A phenylalanine on a helix of FlhD, the flagellar transcriptional regulator of Cupriavidus necator, offers its aromatic ring to a binder. Around it lie valine, methionine and charged side chains, and the site continues along further helices bearing leucine and isoleucine.

Target sequence: MESSEVLQEIREVNLAYLLLAQRLVRENQVEAMFRLGVSKEIADILAKLTSAQLVKLAASNMVLCRFRFDDHALLSTLTHTAKSHDMQQIHAAILLARQPVESLN

Starting design, an 88-residue minibinder: SYYLNVFLRMTPEELSKVVVEAADEMGKYNEEHRKVLLKVHDEAIAGAKTEEELKAGLIQILMDAIDFAERMGYNAKEIMDRALAKVQ

Backbone model:
């Protein structure tokens, strides 16, 4: 009973993922390969799948997308409280770092 | 891993510069790859609500850039070492 509900939720996530993935690879394959972390070969396949094939692939018992945080140290960074008011200062520093020296006066 | 440990010690400002320099190095292979890296970089800056979110997002972009360069057959180590050298 509980296992059946999880499989249905996995299928729903997979379908949403595959539909987004297909749209991305069709719109800009290079960008899609970067955002999805897939090879050109996989991107070519995703672009060609029919809706029926997407639905069949989505019916896996495994979540198809992979969790990208392989190292807990990076993910742990997100659990720390931060000062949101510092963002303006950070953005300004980033912009200044990107300017040529002569444009700064 | 080596690069992750280096990135974790850096500020968001330094990390943003490494992303830009890595994008320039990747652009030597293909300008479209430079454009994508800069696009996701600018999105991360605009979307982050905290310093920690920005730092984590920029590090993720750099780790993804390493993986992307490897999938493209580029010299990922050279790209990152050159980018880091310009920041450090």
């Amino acid at each position: 009973m509980e296992s059946s509900e999880v499989l249905q939720e996995i299928r729903e996530v997979n379908l949403a993922y595959l539909l987004l993935a297909q749209r991305l690879v069709r719109e800009n394959q290079v960008e899609a390969m970067f955002r999805l972390g897939v090879s050109k070969e996989i991107a070519d396949i995703l672009a060609k799948l029919t809706s029926a094939q997407l639905v069949k692939l989505a019916a896996s018992n495994m979540v198809l997308c992979r969790f990208r945080f392989d190292d807990h140290a990076l993910l742990s960074t997100l659990t720390h409280t931060a000062k949101s008011h510092d963002m303006q200062q950070i953005h300004a520093a980033i912009l200044l770092a990107r300017q040529p020296v002569e444009s700064l006066n | 891993s080596y690069y992750l440990n280096v990135f974790l010690r850096m500020t968001p400002e330094e990390l943003s510069k490494v992303v830009v320099e890595a994008a320039d190095e990747m652009g030597k292979y293909n300008e479209e790859h430079r454009k994508v890296l800069l696009k996701v970089h600018d999105e991360a800056i605009a979307g982050a609500k905290t310093e920690e979110e920005l730092k984590a997002g920029l590090i993720q972009i750099l780790m993804d850039a390493i993986d992307f360069a490897e999938r493209m057959g580029y010299n990922a180590k050279e790209i990152m070492d050159r980018a880091l050298a310009k920041v450090q």

All structures here are predicted, and every verdict on binding is computed from them rather than measured. Each candidate makes replacements in the baseline, the best binder so far, and they carry forward only when it becomes the new baseline. Residues belong to the binder unless marked as the target's.

## Candidate 1

Tryptophan goes in place of Leu4, serine in place of Lys49 and aspartate in place of Leu54. Leu4 rests against target Asp71 and Leu54 against target Met87, while loop residue Lys49 grazes target Ser84 and Met87. The set is likely a setback and is dropped. No reliable pose emerges, so the cause is uncertain, though a charge replacing a hydrophobic contact is a reasonable suspect.

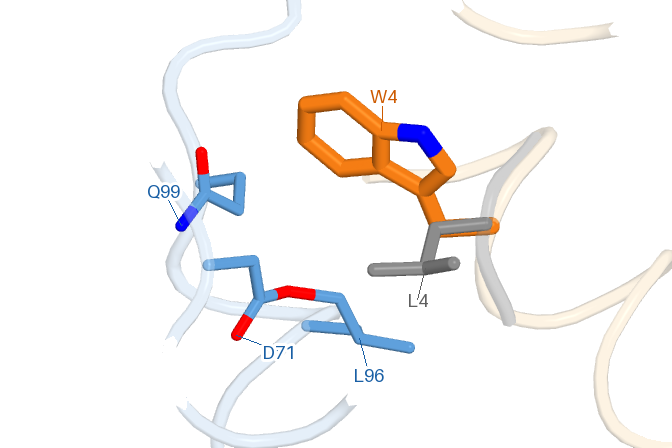
Tryptophan (orange) in place of Leu4 (gray), with the old binder overlaid on the new pose and target Asp71, Leu96 and Gln99 in blue. Dashes in these pictures mark polar contacts in a single prediction; the description keeps to bonds found in a majority of the models.

## Candidate 2

Glutamate goes in place of both Asp42, which pairs with target Arg98, and Asp64, which touches target Phe34 and pairs with target Arg68. The resulting binder is predicted to grip about as firmly as the baseline. Both salt bridges persist, suggesting that either length of acid serves.

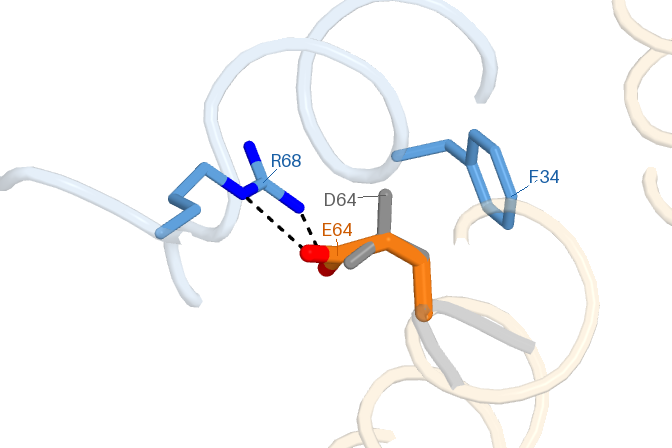
Glutamate in place of Asp64, with target Phe34 and Arg68.

## Candidate 3

Glutamate in place of Asp64 comes alone, on helix 4 beside target Phe34 and Arg68. It doesn't move predicted binding. The charge and local contacts are preserved, although Ile45 loses its hold on target His91.

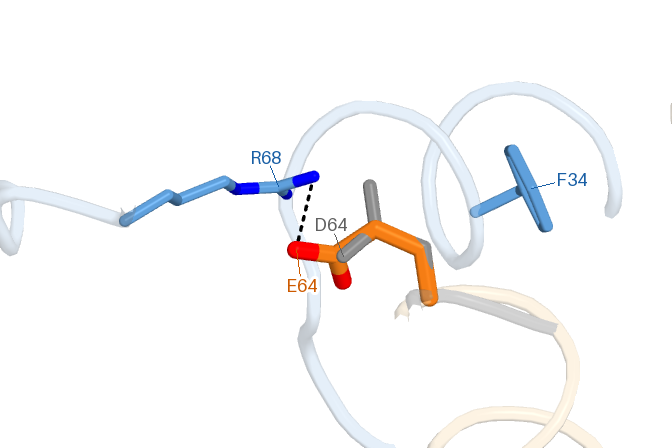
Glutamate in place of Asp64, beside target Phe34 and Arg68.

## Candidate 4

Glutamine goes in place of Leu8 and Glu52, and isoleucine in place of Val20. Leu8 skims target Ala73, Leu74 and Thr77, Glu52 meets target Ala82, and Val20 meets target Arg98. This is likely a wash. Gln8 hydrogen-bonds to target Ala73 and Thr77, and Gln52 to the backbone of target His80, but such bonds may only repay the cost of displacing water.

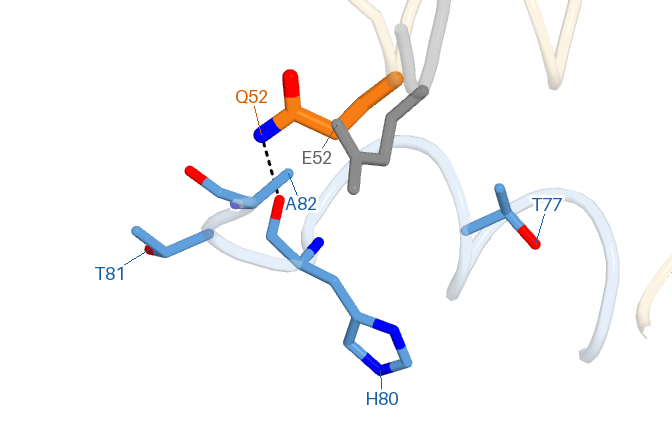
Glutamine in place of Glu52, with target Thr77, His80, Thr81 and Ala82.

## Candidate 5

Leucine goes in place of Lys49, a loop residue in glancing contact with target Ser84 and Met87. The modelled grip stays about the same. Leucine makes equally faint contact, so it probably buries little of its hydrophobic surface.

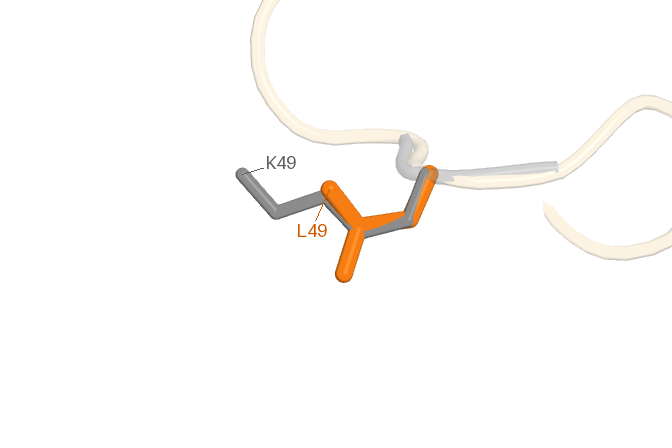
Leucine in place of Lys49, with no target residue near enough to draw.

## Candidate 6

Proline goes in place of the binder's Glu31 on helix 3, and lysine in place of Arg82 on helix 5. Neither original residue holds a steady contact with the target. The pair slightly improves predicted binding and becomes the baseline. The new residues also stay off the target, so contacts don't explain the gain. Proline may suit the start of the helix, but it is not tested alone.

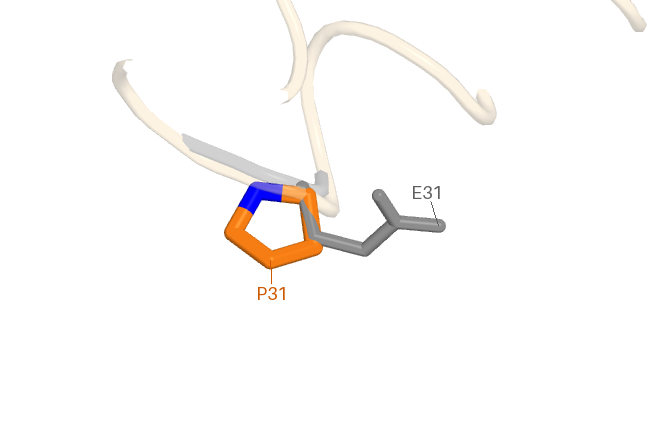
Proline in place of binder Glu31, with no target residue near enough to draw.

## Candidate 7

Isoleucine goes in place of Leu8, serine in place of Glu52 and tryptophan in place of Phe68. Leu8 and Glu52 only brush the region around target Thr77, while Phe68 lies against target Met33 and Phe34. The likely result is no change. Ile8 meets target Ala73, Ser52 remains peripheral, and Trp68 covers target Val30 and Phe34. His33 and Arg71 lose packing, so contacts seem to be traded rather than added.

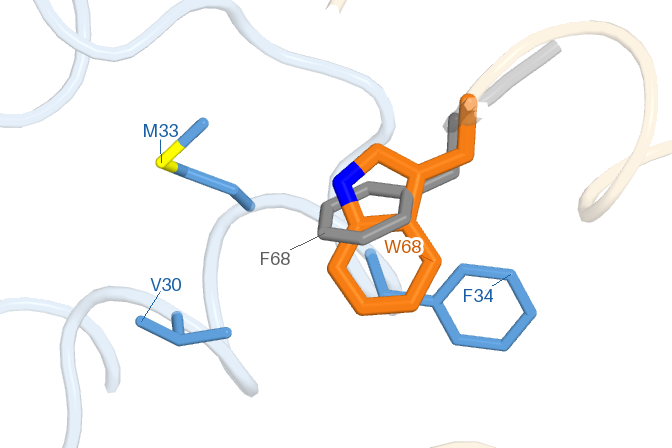
Tryptophan in place of Phe68, with target Val30, Met33 and Phe34.

## Candidate 8

Glutamate in place of Asp64 is tried on the current baseline, where aspartate contacts target Phe34 and Arg68. This binder is expected to hold about as firmly. The longer side chain adds packing against target Arg68, but the salt bridge, probably the main contribution, is already there.

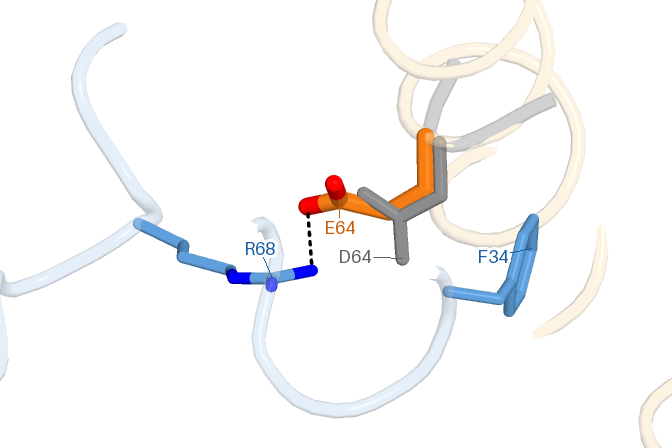
Glutamate in place of Asp64, next to target Phe34 and Arg68.

## Candidate 9

Serine goes in place of Thr50, a loop residue touching target Ala82, and isoleucine in place of Glu70, which has no regular target partner. Computed binding hardly shifts. Ser50 and the Lys49 backbone engage target Ser84, while Ile70 stays clear. The loop apparently finds an equivalent arrangement.

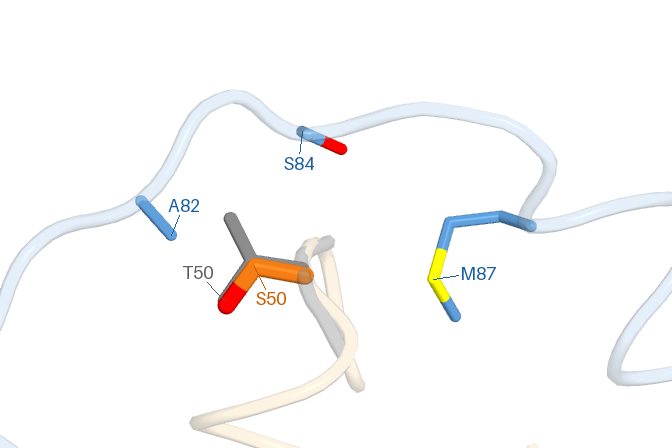
Serine in place of Thr50, with target Ala82, Ser84 and Met87.

## Candidate 10

Methionine goes in place of Leu37, tyrosine in place of Lys39 and phenylalanine in place of Arg71. Leu37 presses on target Phe34, Lys39 forms a salt bridge with target Glu31, and Arg71 lies along target Gly37 and Val38, hydrogen-bonding to the latter's backbone. This is likely a large setback and is discarded. The complex cannot be placed with confidence. Tyrosine cannot keep the salt bridge, nor phenylalanine the hydrogen bond, which may explain the loss, though no single replacement can be blamed.

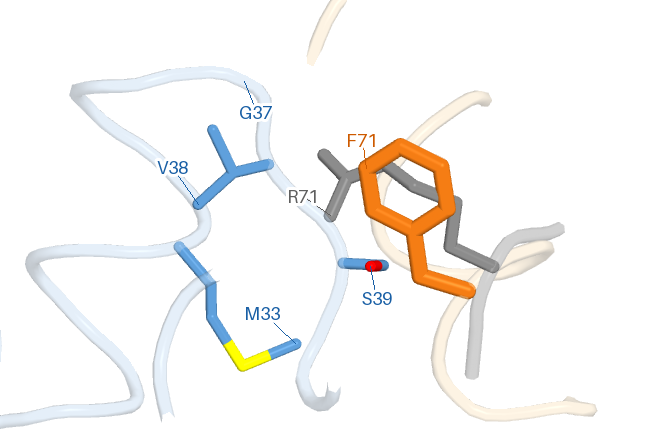
Phenylalanine in place of Arg71, with target Met33, Gly37, Val38 and Ser39.

## Candidate 11

Isoleucine goes in place of His33, glutamate in place of Ala46 and serine in place of Thr50. On helix 3, His33 touches target Val30 and Ala46 has no lasting partner, while Thr50 meets target Ala82. The binder is predicted to grip more firmly and becomes the baseline.

Ile33 reaches both Val30 and Phe34 of the target, and neighbouring Glu32 also settles against target Val30. Glu46 makes no steady contact, and Ser50 only grazes target Met87. A branched hydrocarbon plausibly fits the valine and aromatic ring better than polar histidine does, but the gain belongs to the replacements together.

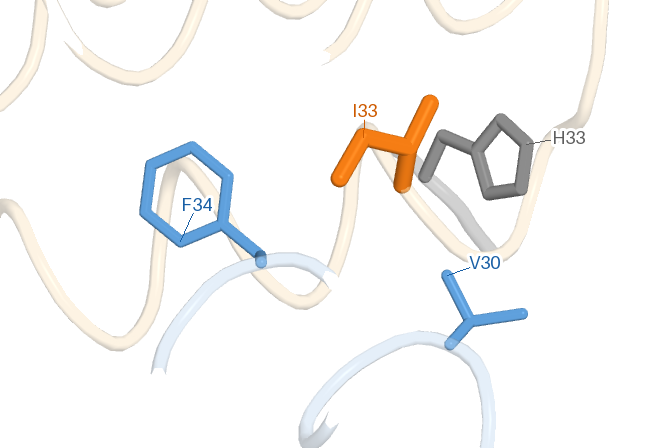
Isoleucine in place of His33, with target Val30 and Phe34.

## Candidate 12

Glutamine goes in place of Glu52, which sits early in helix 4 against target Ala82. It slightly improves predicted binding and joins the baseline. Gln52 merely skims target Thr77, Leu78 and Thr81, so contacts offer little explanation. Removing the charge may help in this setting, although candidates 4 and 7 remove it alongside other replacements without a gain.

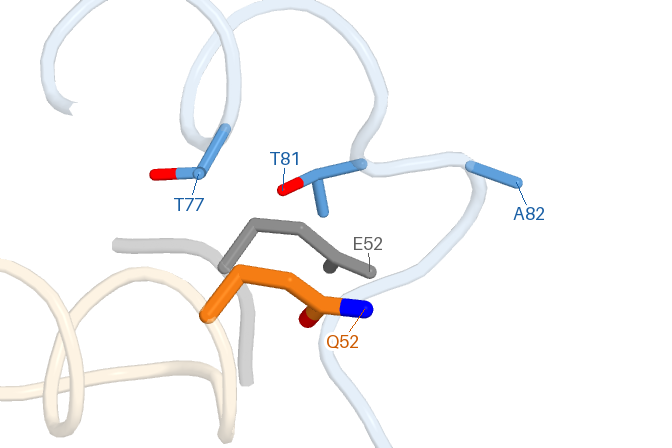
Glutamine in place of Glu52, with target Thr77, Thr81 and Ala82.

## Candidate 13

Histidine goes in place of Ile33, which spans target Val30 and Phe34, and threonine in place of Ser50, which brushes target Thr81 and Met87. This is likely a setback, and the baseline stands. Thr50 regains target Ala82, but His33 misses target Phe34, and Glu32 and Met72 lose their nearby contacts. Glu46 is still present, so it seems insufficient for the gain in candidate 11. With Ser50 bringing no benefit in candidate 9, position 33 is the likelier cause, though it is not isolated.

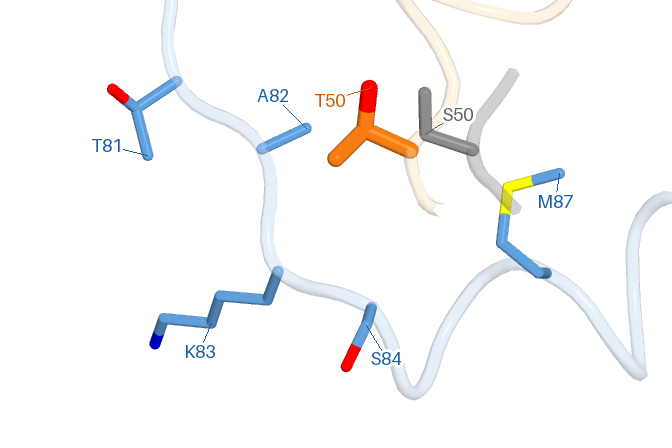
Threonine in place of Ser50, with target Thr81, Ala82, Lys83, Ser84 and Met87.

## Candidate 14

Glutamate goes in place of Asp64, which pairs with target Arg68 and now shares target Phe34 with Ile33. The predicted grip matches the baseline's. Glu64 keeps both partners, again suggesting tolerance for length.

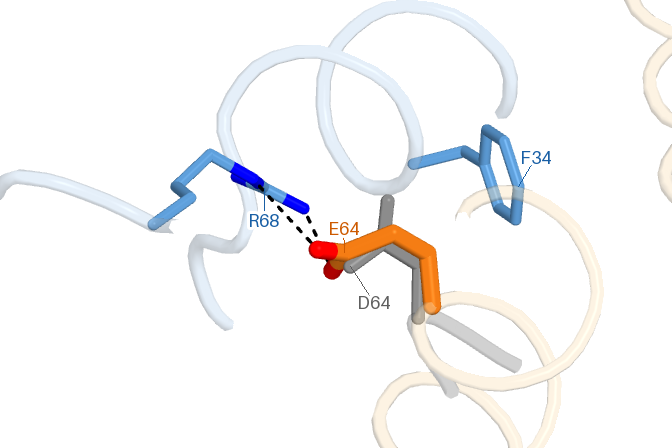
Glutamate in place of Asp64, shown with target Phe34 and Arg68.

## Candidate 15

Lysine goes in place of Asn5, leucine in place of Val18 and glutamate in place of Asp64. Of the originals, only Asp64 steadily engages the target, at its Phe34 and Arg68. The set leaves computed binding about level. Glu64 retains the salt bridge, while Lys5 and Leu18, on helices 1 and 2, remain outside the interface and presumably add little.

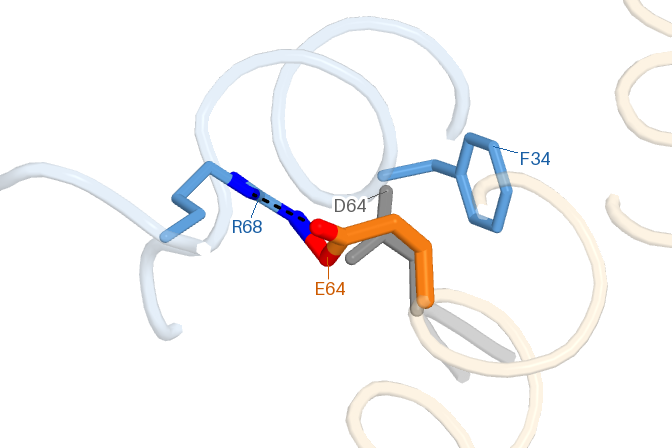
Glutamate in place of Asp64, near target Phe34 and Arg68.

## Candidate 16

Serine goes in place of Asn30, and threonine in place of both Ser50 and Ile59. Loop residue Asn30 grazes target Val30, Ser50 grazes target Thr81 and Met87, and Ile59 leans on target Leu74. This is likely a slight setback and is not kept. Ser30 has no steady contact, Thr50 meets target Ala82, and Thr59 still touches target Leu74. A polar group against that leucine may cost something, as may the packing lost by Val36, Arg71 and Met72.

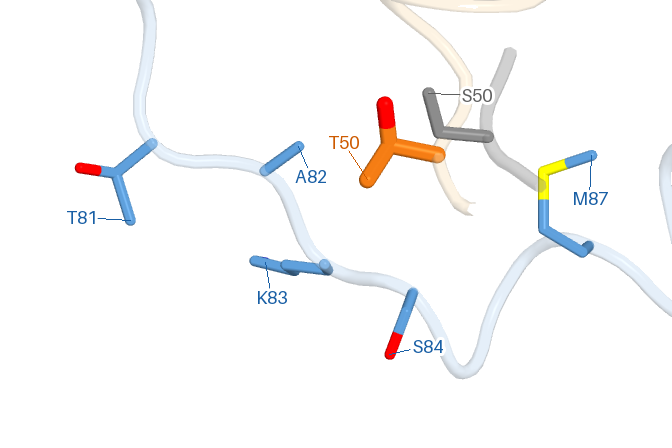
Threonine in place of Ser50, beside target Thr81, Ala82, Lys83, Ser84 and Met87.

## Candidate 17

On helix 4, methionine goes in place of Ala56, which touches target Leu78, and serine in place of Met72, which touches target Met33. The binder is predicted to grip less firmly, so the baseline stays. Met56 spreads across target Phe69, Leu74 and Leu78, while Ser72 loses contact. Either the lost methionine packing outweighs the new contacts, or the bulk at position 56 may itself fit poorly.

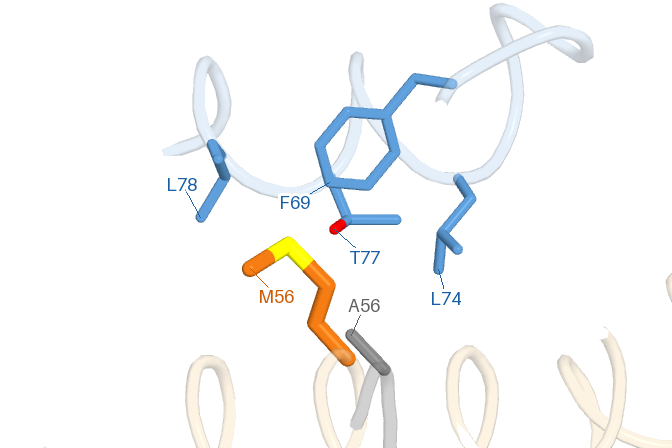
Methionine in place of Ala56, with target Phe69, Leu74, Thr77 and Leu78.

## The resulting design

Candidate 12 is the best overall, carrying Pro31, Ile33, Glu46, Ser50, Gln52 and Lys82. It is predicted to bind far better than the start, with moderate confidence in the modelled interface.

Final sequence: SYYLNVFLRMTPEELSKVVVEAADEMGKYNPEIRKVLLKVHDEAIEGAKSEQELKAGLIQILMDAIDFAERMGYNAKEIMDKALAKVQ

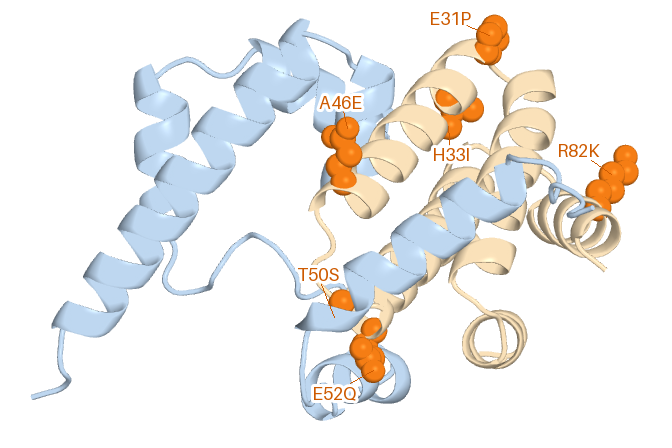
The final complex, with the target pale blue, the binder pale orange and side chains that differ from the start as orange spheres.

## What the target wants

The predictions favor a hydrophobic surround for target Phe34 and its neighbours Val30 and Met33. Helix 3 supplies aliphatic Ile33, Val36, Leu37 and Val40, and helix 4 adds Met72 and an aromatic ring at position 68. Further along, small Ala56, Ile59 and Gln60 cover the patch formed by target Phe69, Leu74 and Leu78.

At the rim, the favored designs keep complementary polar groups: Lys39 for target Glu31, Glu43 for target Arg35, either acid at position 64 for target Arg68, and Arg71 for the backbone of target Val38. Neutral glutamine at position 52 is slightly preferred in the final setting.

The predictions argue against polar residues at positions 33, 59 and 72, a charge at 54, and aromatics in place of Lys39 and Arg71, although each warning comes from replacements made in groups. Extra contacts away from the Phe34 patch of the target bring no dependable predicted gain, and they do not appear to make up for packing lost there.